Biochemist: The target is a DUF6894 domain-containing protein from Sphingopyxis.

Target sequence: MPRYFFHSSSGQRELDDEGVELRDTDAARVEAARYAGHLLGDNPELINDVDTLRVEVTDEDGCLCCAVLVATVDARRKIERPSPQV

Starting nanobody sequence: EVQLVESGGGLVQPGGSLTLSCAASGSISSFYLLAWYRQAPGKKRELVAGIYRNGDTEYMDSVKGRFTISRDNAKNSVYLQMNSLRAEDTAVYYCAAREYTSRRIRQYWGQGTLVTVSS

A model of the two together, with the target as the first chain:
């Protein structure tokens, strides 16, 4: 089976030098999503207004196969109050 | 480090049944995926069946309805029930386990057990 490497970053990059054997790039994409969810669940501080959580998947040749990005958007806005009707 | 040991392989006639067992040296509760792979001579290793921590299962198309993966957390074991076996199922079967460690994905492999389907 092909081997895929799952690198993560949230300001600093964590390289995966072990990799996982997976059937194809579709399987790698699903695994990247699962991994991003795990990282976020265990380390919610990895996401802030400035940094995104990024999982990048490379193959054995070092080519990027896919990436998963998780971000929050801090939207500060006032809730409009209803105007009185006449 | 977890060690995985397969057993239950052997020679079986077409249409027969076989149960593979995989014993882990430690708790299997930390693995988010437990799986069986197989490799026939001259072919690439392929996923046969997987079971996730939440109980969801997946199977390759050619074994759907014939094979059943299961787990027993109390016995730290994974099983593959193989029914209606065919010559094409002849392969070395590997138990595998996948977990997260230190912000990494890690997969462990057993040594394999041979299944031969032949008259």
């Amino acid at each position: 089976m092909p081997r895929y490497f799952f690198h993560s970053s949230s300001g600093q990059r964590e390289l995966d030098d072990e990799g996982v054997e997976l059937r194809d790039t579709d399987a790698a994409r699903v695994e990247a999503a699962r991994y991003a969810g795990h990282l976020l669940g265990d380390n919610p501080e990895l996401i802030n207004d400035v940094d995104t959580l990024r999982v990048e998947v490379t193959d054995e040749d070092g080519c990027l196969c896919c990436a998963v990005l998780v971000a929050t958007v801090d939207a500060r806005r006032k809730i409009e109050r209803p105007s009185p009707q006449v | 480090e977890v060690q995985l040991v397969e057993s239950g392989g052997g020679l079986v006639q077409p249409g027969g049944s076989l149960t593979l067992s995989c014993a882990a040296s430690g708790s299997i509760s930390s693995f988010y995926l437990l799986a069986w792979y197989r490799q026939a001579p001259g072919k690439k290793r392929e996923l046969v069946a997987g079971i996730y921590r939440n109980g969801d299962t997946e199977y390759m198309d050619s074994v759907k309805g014939r094979f059943t993966i299961s787990r027993d957390n109390a016995k730290n074991s994974v099983y593959l029930q193989m029914n209606s076996l065919r010559a094409e199922d002849t392969a070395v079967y590997y138990c595998a386990a996948r977990e997260y460690t230190s912000r990494r994905i890690r997969q462990y492999w057993g040594q394999g057990t041979l299944v031969t389907v032949s008259s």

Structural biologist: All the structures and binding outcomes here are computed rather than measured.

Biochemist: Numbering each chain sequentially, the first round changes the binder's R to F at position 98, in CDR3. What happens?

Structural biologist: Predicted affinity decreases sharply. R98 forms a salt bridge with E31 on a target helix, and with phenylalanine the binder has no reliable placement. Losing the charge pair is a likely cause. The starting design remains the template, the best so far on which edits are made.

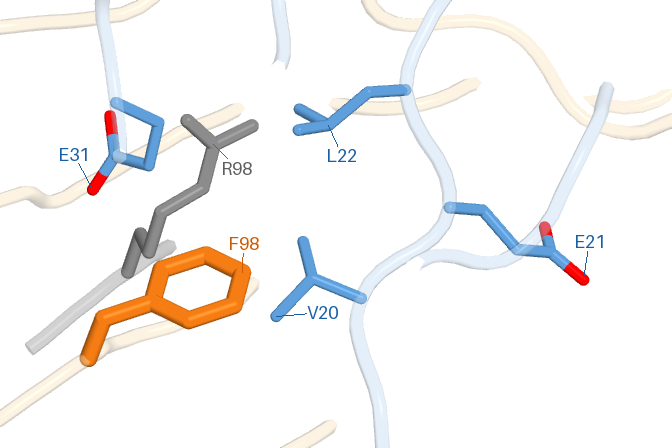
R to F at position 98, with the old side chain gray, the new one orange, and target V20, E21, L22 and E31 blue. Dashes in these pictures mark polar contacts in a single prediction; only those that persist from model to model count as bonds in the text.

Biochemist: What about I to L at position 105, also in CDR3?

Structural biologist: Predicted affinity decreases. I105 nestles against target F6, V20, E31 and Y35, whereas leucine leaves the docking uncertain. Both are hydrophobic and equal in size, so branching probably matters.

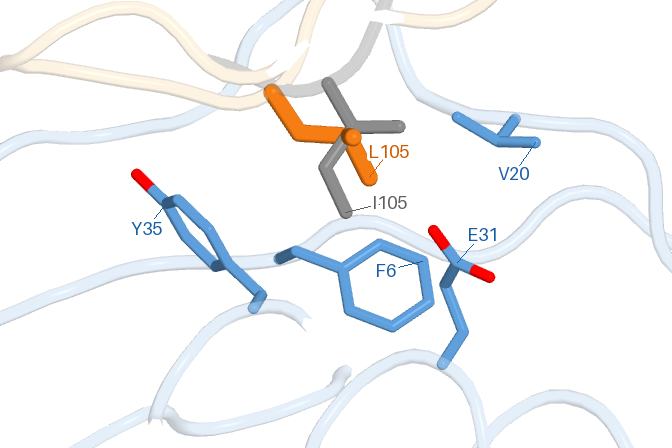
I to L at position 105, with target F6, V20, E31 and Y35.

Biochemist: And next door, R to G at position 104?

Structural biologist: That brings a large increase in predicted affinity and becomes the template. R104 pairs with target D17 and hydrogen bonds to the L15 backbone; glycine instead makes a backbone hydrogen bond to target Y35. The binder shifts, so its T101 also bonds to Y35 and its R103 takes over D17, though its Y32 loses packing and its R45 loses a salt bridge. A smaller, more flexible residue may let the loop settle better.

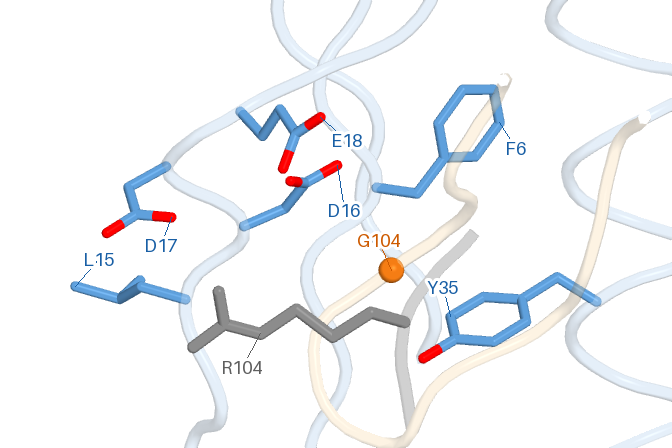
R to G at position 104, with target L15, D17 and Y35.

Biochemist: How does I to Y at position 105 fare on this template?

Structural biologist: Predicted affinity drops steeply. Isoleucine rests against target F6, V20 and Y35, while the tyrosine variant finds no convincing fit. The ring may be too bulky for that patch.

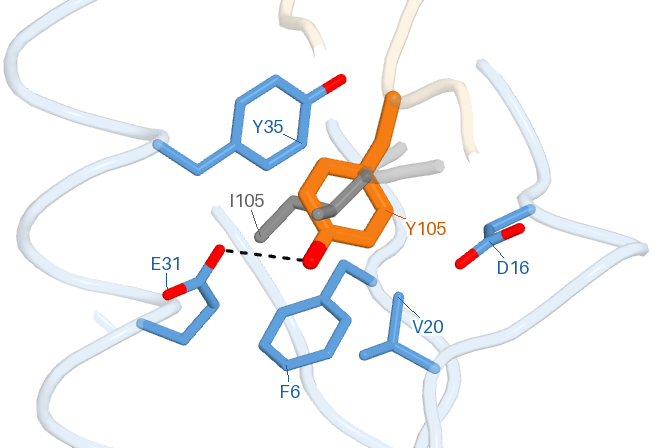
I to Y at position 105, with target F6, V20 and Y35.

Biochemist: And I to H at position 105?

Structural biologist: Again, predicted affinity decreases greatly. Histidine keeps isoleucine's neighbours and adds a hydrogen bond to target E31, and binder Y32 and R45 regain their contacts. However, binder R98 loses its salt bridge to E31, and Q107 leaves target V20. A polar ring seems a poor exchange in this largely hydrophobic spot, even with an extra bond.

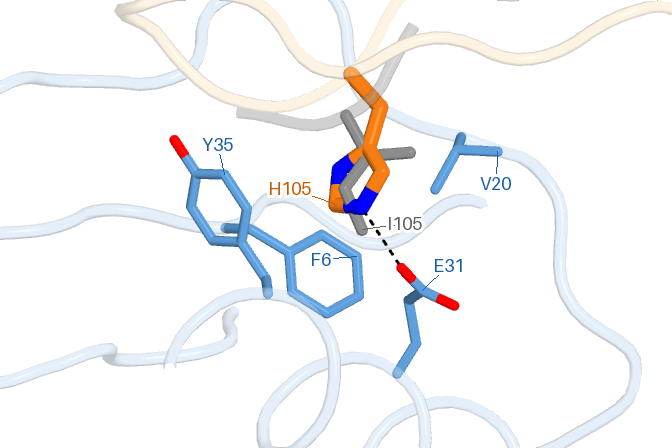
I to H at position 105, with target F6, V20, E31 and Y35.

Biochemist: The next round pairs Y to R at position 100 with R to G at position 103, both in CDR3. What follows?

Structural biologist: A large decrease in predicted affinity. In the template, Y100 lies along target R34, Y35 and H38, while R103 bonds to target D17 and the L15 backbone. The edited binder cannot be placed with confidence, and either edit could be responsible.

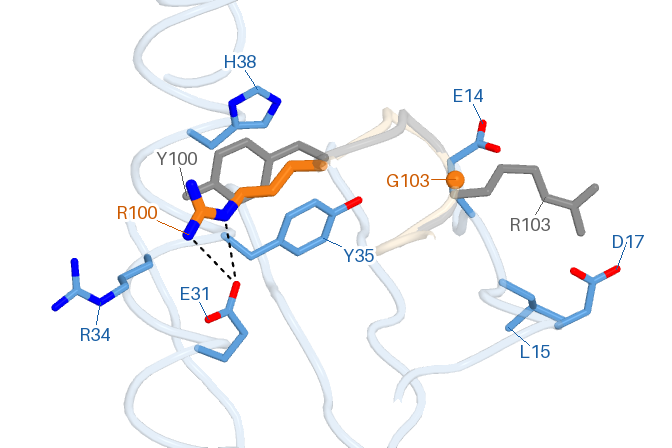
Y to R at position 100 and R to G at position 103, with target L15, D17, R34, Y35 and H38.

Biochemist: What does Y to D at position 32, in CDR1, do?

Structural biologist: Predicted affinity increases, and the edit joins the template. Tyrosine hydrogen bonds to target E31, whereas aspartate only grazes target H38. The gains lie elsewhere: binder Y100 now hydrogen bonds to E31, R98 packs against it, and framework R45 pairs with target E21 again. Removing the ring may give CDR3 better access to E31.

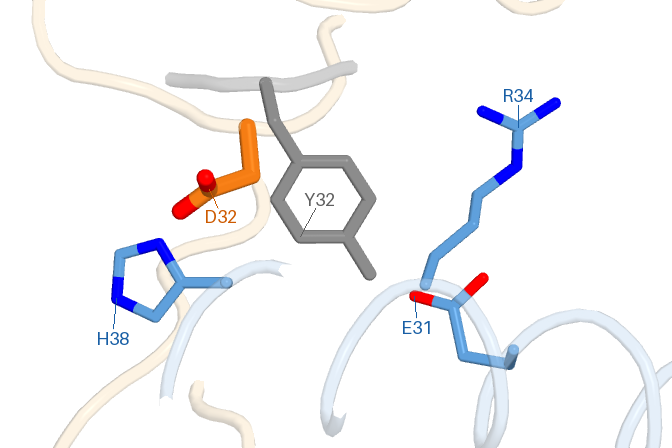
Y to D at position 32, with target E31, R34 and H38.

Biochemist: Then D to L at position 32?

Structural biologist: Predicted affinity falls sharply. Leucine makes no lasting target contact, and binder Y100 loses a backbone hydrogen bond to target H38. So removing the ring is probably only part of the story, and aspartate's charge or polarity may also help near target R34 and H38.

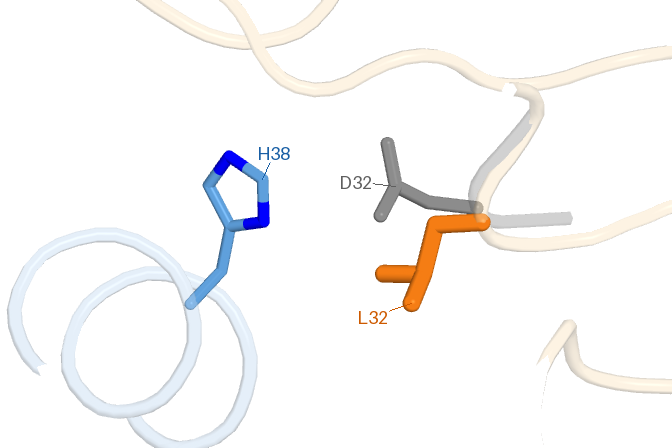
D to L at position 32, with target H38.

Biochemist: How about Y to F at position 52, in CDR2, with G to S at position 104?

Structural biologist: Together they decrease predicted affinity. Phenylalanine still leans on target R34, and serine keeps the backbone bond to target Y35, but binder R106 loses salt bridges to target D16 and D17. Serine might restrict the loop, although the two edits' effects cannot be separated.

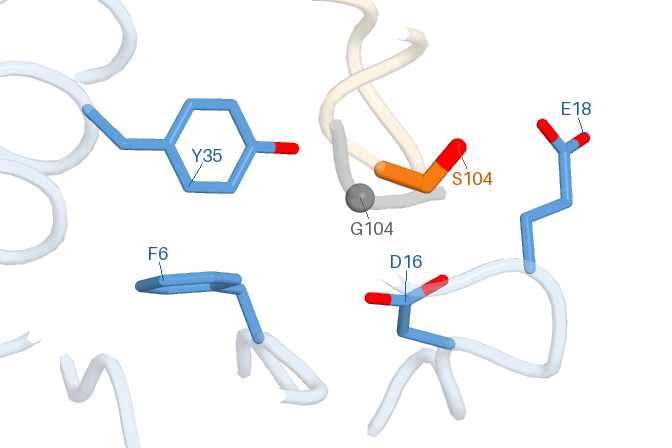
G to S at position 104, with target F6, D16, E18 and Y35.

Biochemist: What if D to L at position 32 comes with S to Y at position 102, in CDR3?

Structural biologist: Predicted affinity is far below the template's. S102 only brushes the target; tyrosine packs against target E14, and L32 now reaches target R34. Yet binder Y100 again loses its backbone bond to H38. Leucine alone already does poorly, so the tyrosine's own effect is unclear.

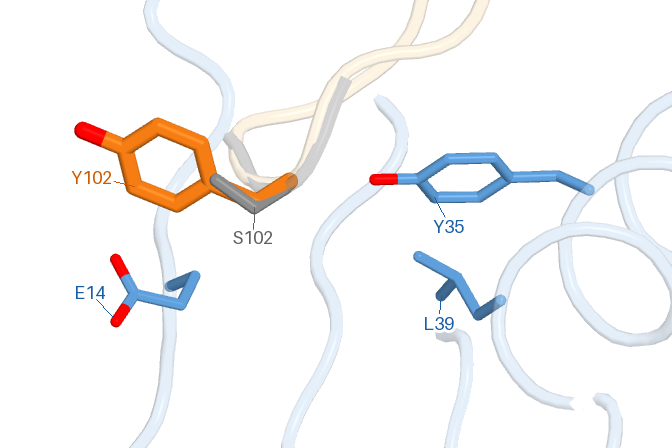
S to Y at position 102, with target E14, Y35 and L39.

Biochemist: And L to Y at position 33, in CDR1?

Structural biologist: Predicted affinity is essentially unchanged, so the template stays. Neither residue touches the target steadily. Binder D56 gains a salt bridge to target R34 and Q107 a hydrogen bond to the target's E21 backbone, perhaps offset by R106 letting go of target D17.

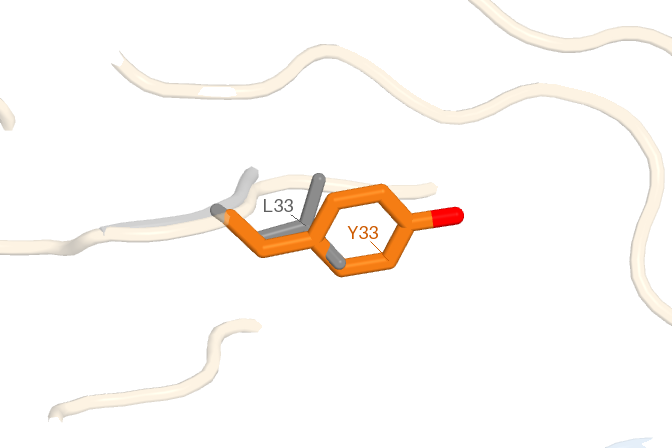
L to Y at position 33, with no target residue close enough to draw.

Biochemist: What about L to Y at position 33 together with L to V at position 34?

Structural biologist: Predicted affinity increases, and both edits enter the template. Neither position contacts the target consistently, before or after. The previous round's contact changes recur, while binder Y52 gains a hydrogen bond to target E31 and Y100 loses its backbone bond to target H38. Since Y33 alone is neutral, valine appears to make the difference, at least alongside it, possibly by adjusting how the loops are supported.

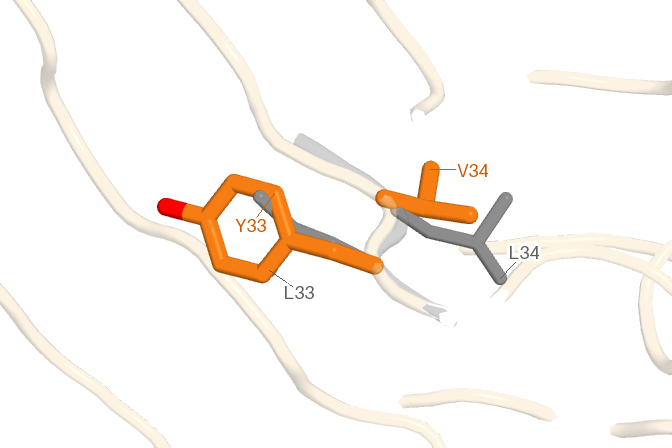
L to Y at position 33 and L to V at position 34, with no target residue close enough to draw.

Biochemist: Back in CDR3, what comes of T to I at position 101?

Structural biologist: Predicted affinity holds about level, and the template keeps threonine. Both residues make a backbone hydrogen bond to target Y35, which may explain the tolerance. Binder Y100, S102 and R106 gain polar contacts while Y52 loses its bond to target E31, with no net benefit.

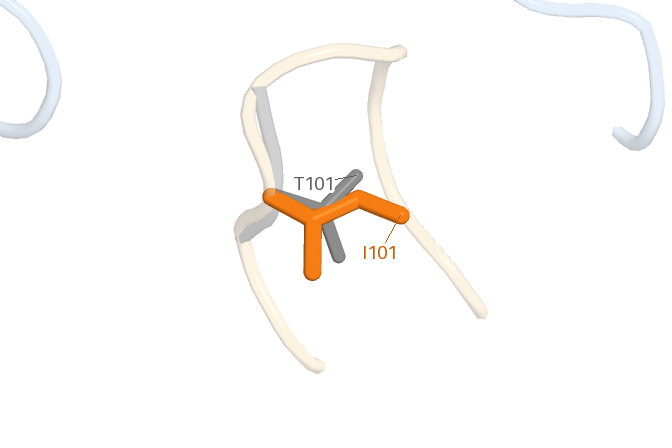
T to I at position 101, with no target residue close enough to draw.

Biochemist: And Y to E at position 52 with G to M at position 104?

Structural biologist: There is a large decrease in predicted affinity. Glutamate gives up tyrosine's bond to target E31 and pairs with target R34, but binder D56 loses that partner and binder R98 ends up near its like charge. Methionine keeps the backbone bond to Y35 and presses on target E18, while binder R106 loses its packing there and its bridge to target D16. Either edit could be disrupting its neighbours.

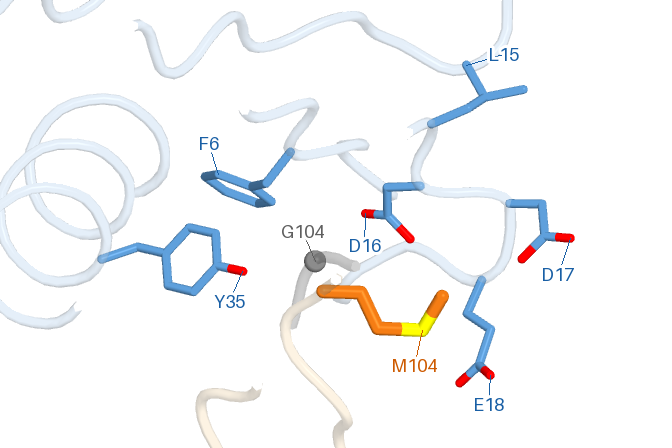
G to M at position 104, with target D16, E18 and Y35.

Biochemist: How do D to E at position 56, in CDR2, and Y to L at position 100 fare together?

Structural biologist: Predicted affinity decreases markedly. D56 has a salt bridge with target R34, which the longer glutamate scarcely contacts. Leucine still meets target Y35 and H38, adding a backbone bond to the latter, but lacks tyrosine's contacts with E31 and R34. Binder Y52 also loses its bond to E31. Both edits plausibly loosen the hold on the helix.

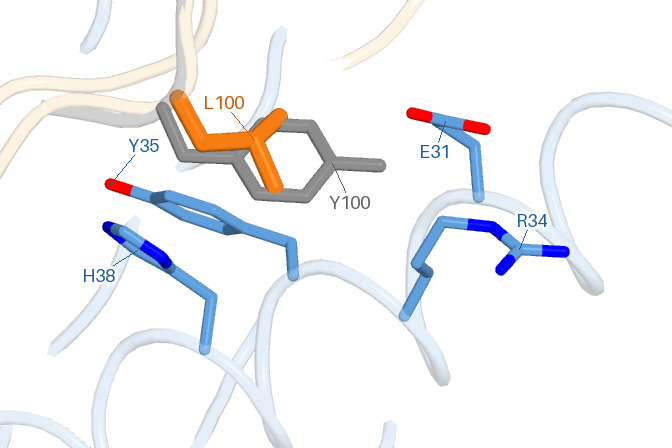
Y to L at position 100, with target E31, R34, Y35 and H38.

Biochemist: What about R to G at position 106, in CDR3?

Structural biologist: Predicted affinity decreases. Arginine forms salt bridges with target D16 and E18 and lies against E18, which glycine hardly reaches. Binder Q107 gains packing against target E21, apparently too little to replace a positive charge beside this acidic loop.

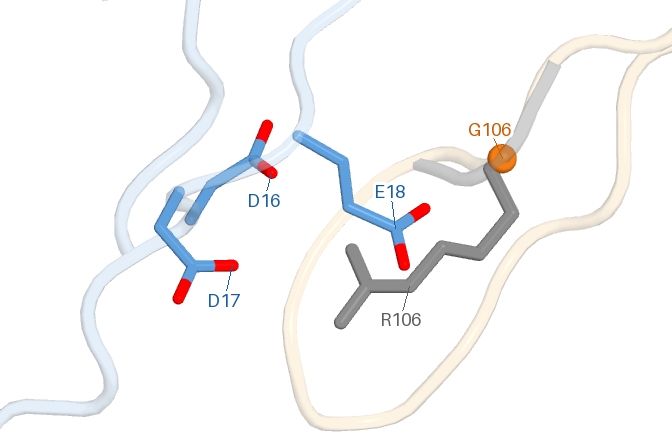
R to G at position 106, with target D16, D17 and E18.

Biochemist: Which design comes out best overall?

Structural biologist: The template carrying Y to D at position 32, L to Y at position 33, L to V at position 34 and R to G at position 104. Its predicted affinity is far above the starting design's, and its interface is modelled with confidence.

Final sequence: EVQLVESGGGLVQPGGSLTLSCAASGSISSFDYVAWYRQAPGKKRELVAGIYRNGDTEYMDSVKGRFTISRDNAKNSVYLQMNSLRAEDTAVYYCAAREYTSRGIRQYWGQGTLVTVSS

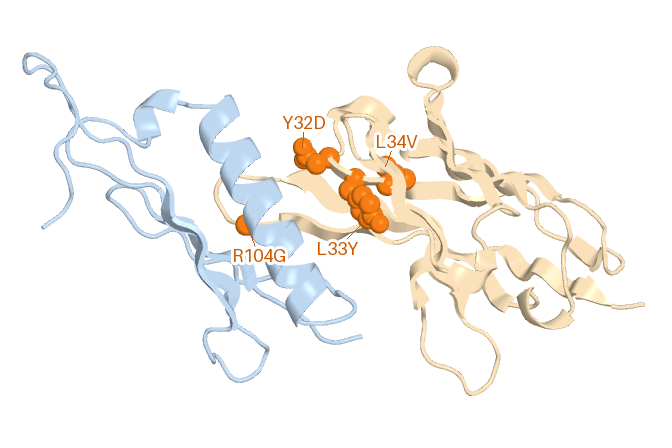
The whole final complex, with the target pale blue, the binder pale orange, and side chains that differ from the start as orange spheres.

Biochemist: So what does this target want from a binder?

Structural biologist: The predictions favor an interface carried by CDR3: isoleucine at 105 against target F6, V20 and Y35, arginine at 98 for target E31, and arginine at 106 for target D16 and E18. Glycine is preferred at 104, and both it and position 101 make backbone bonds to Y35. Binder Y100, Y52 and D56 hold the helix around E31 and R34, though they are only changed in paired edits. In CDR1, aspartate at 32 and the Y33 and V34 pair are favored despite little direct contact.

The predictions argue against leucine or rings at 105, leucine at 32, removing the charge at 98 or 106, and probably any side chain at 104. They also caution against gaining a new contact at the cost of an existing salt bridge.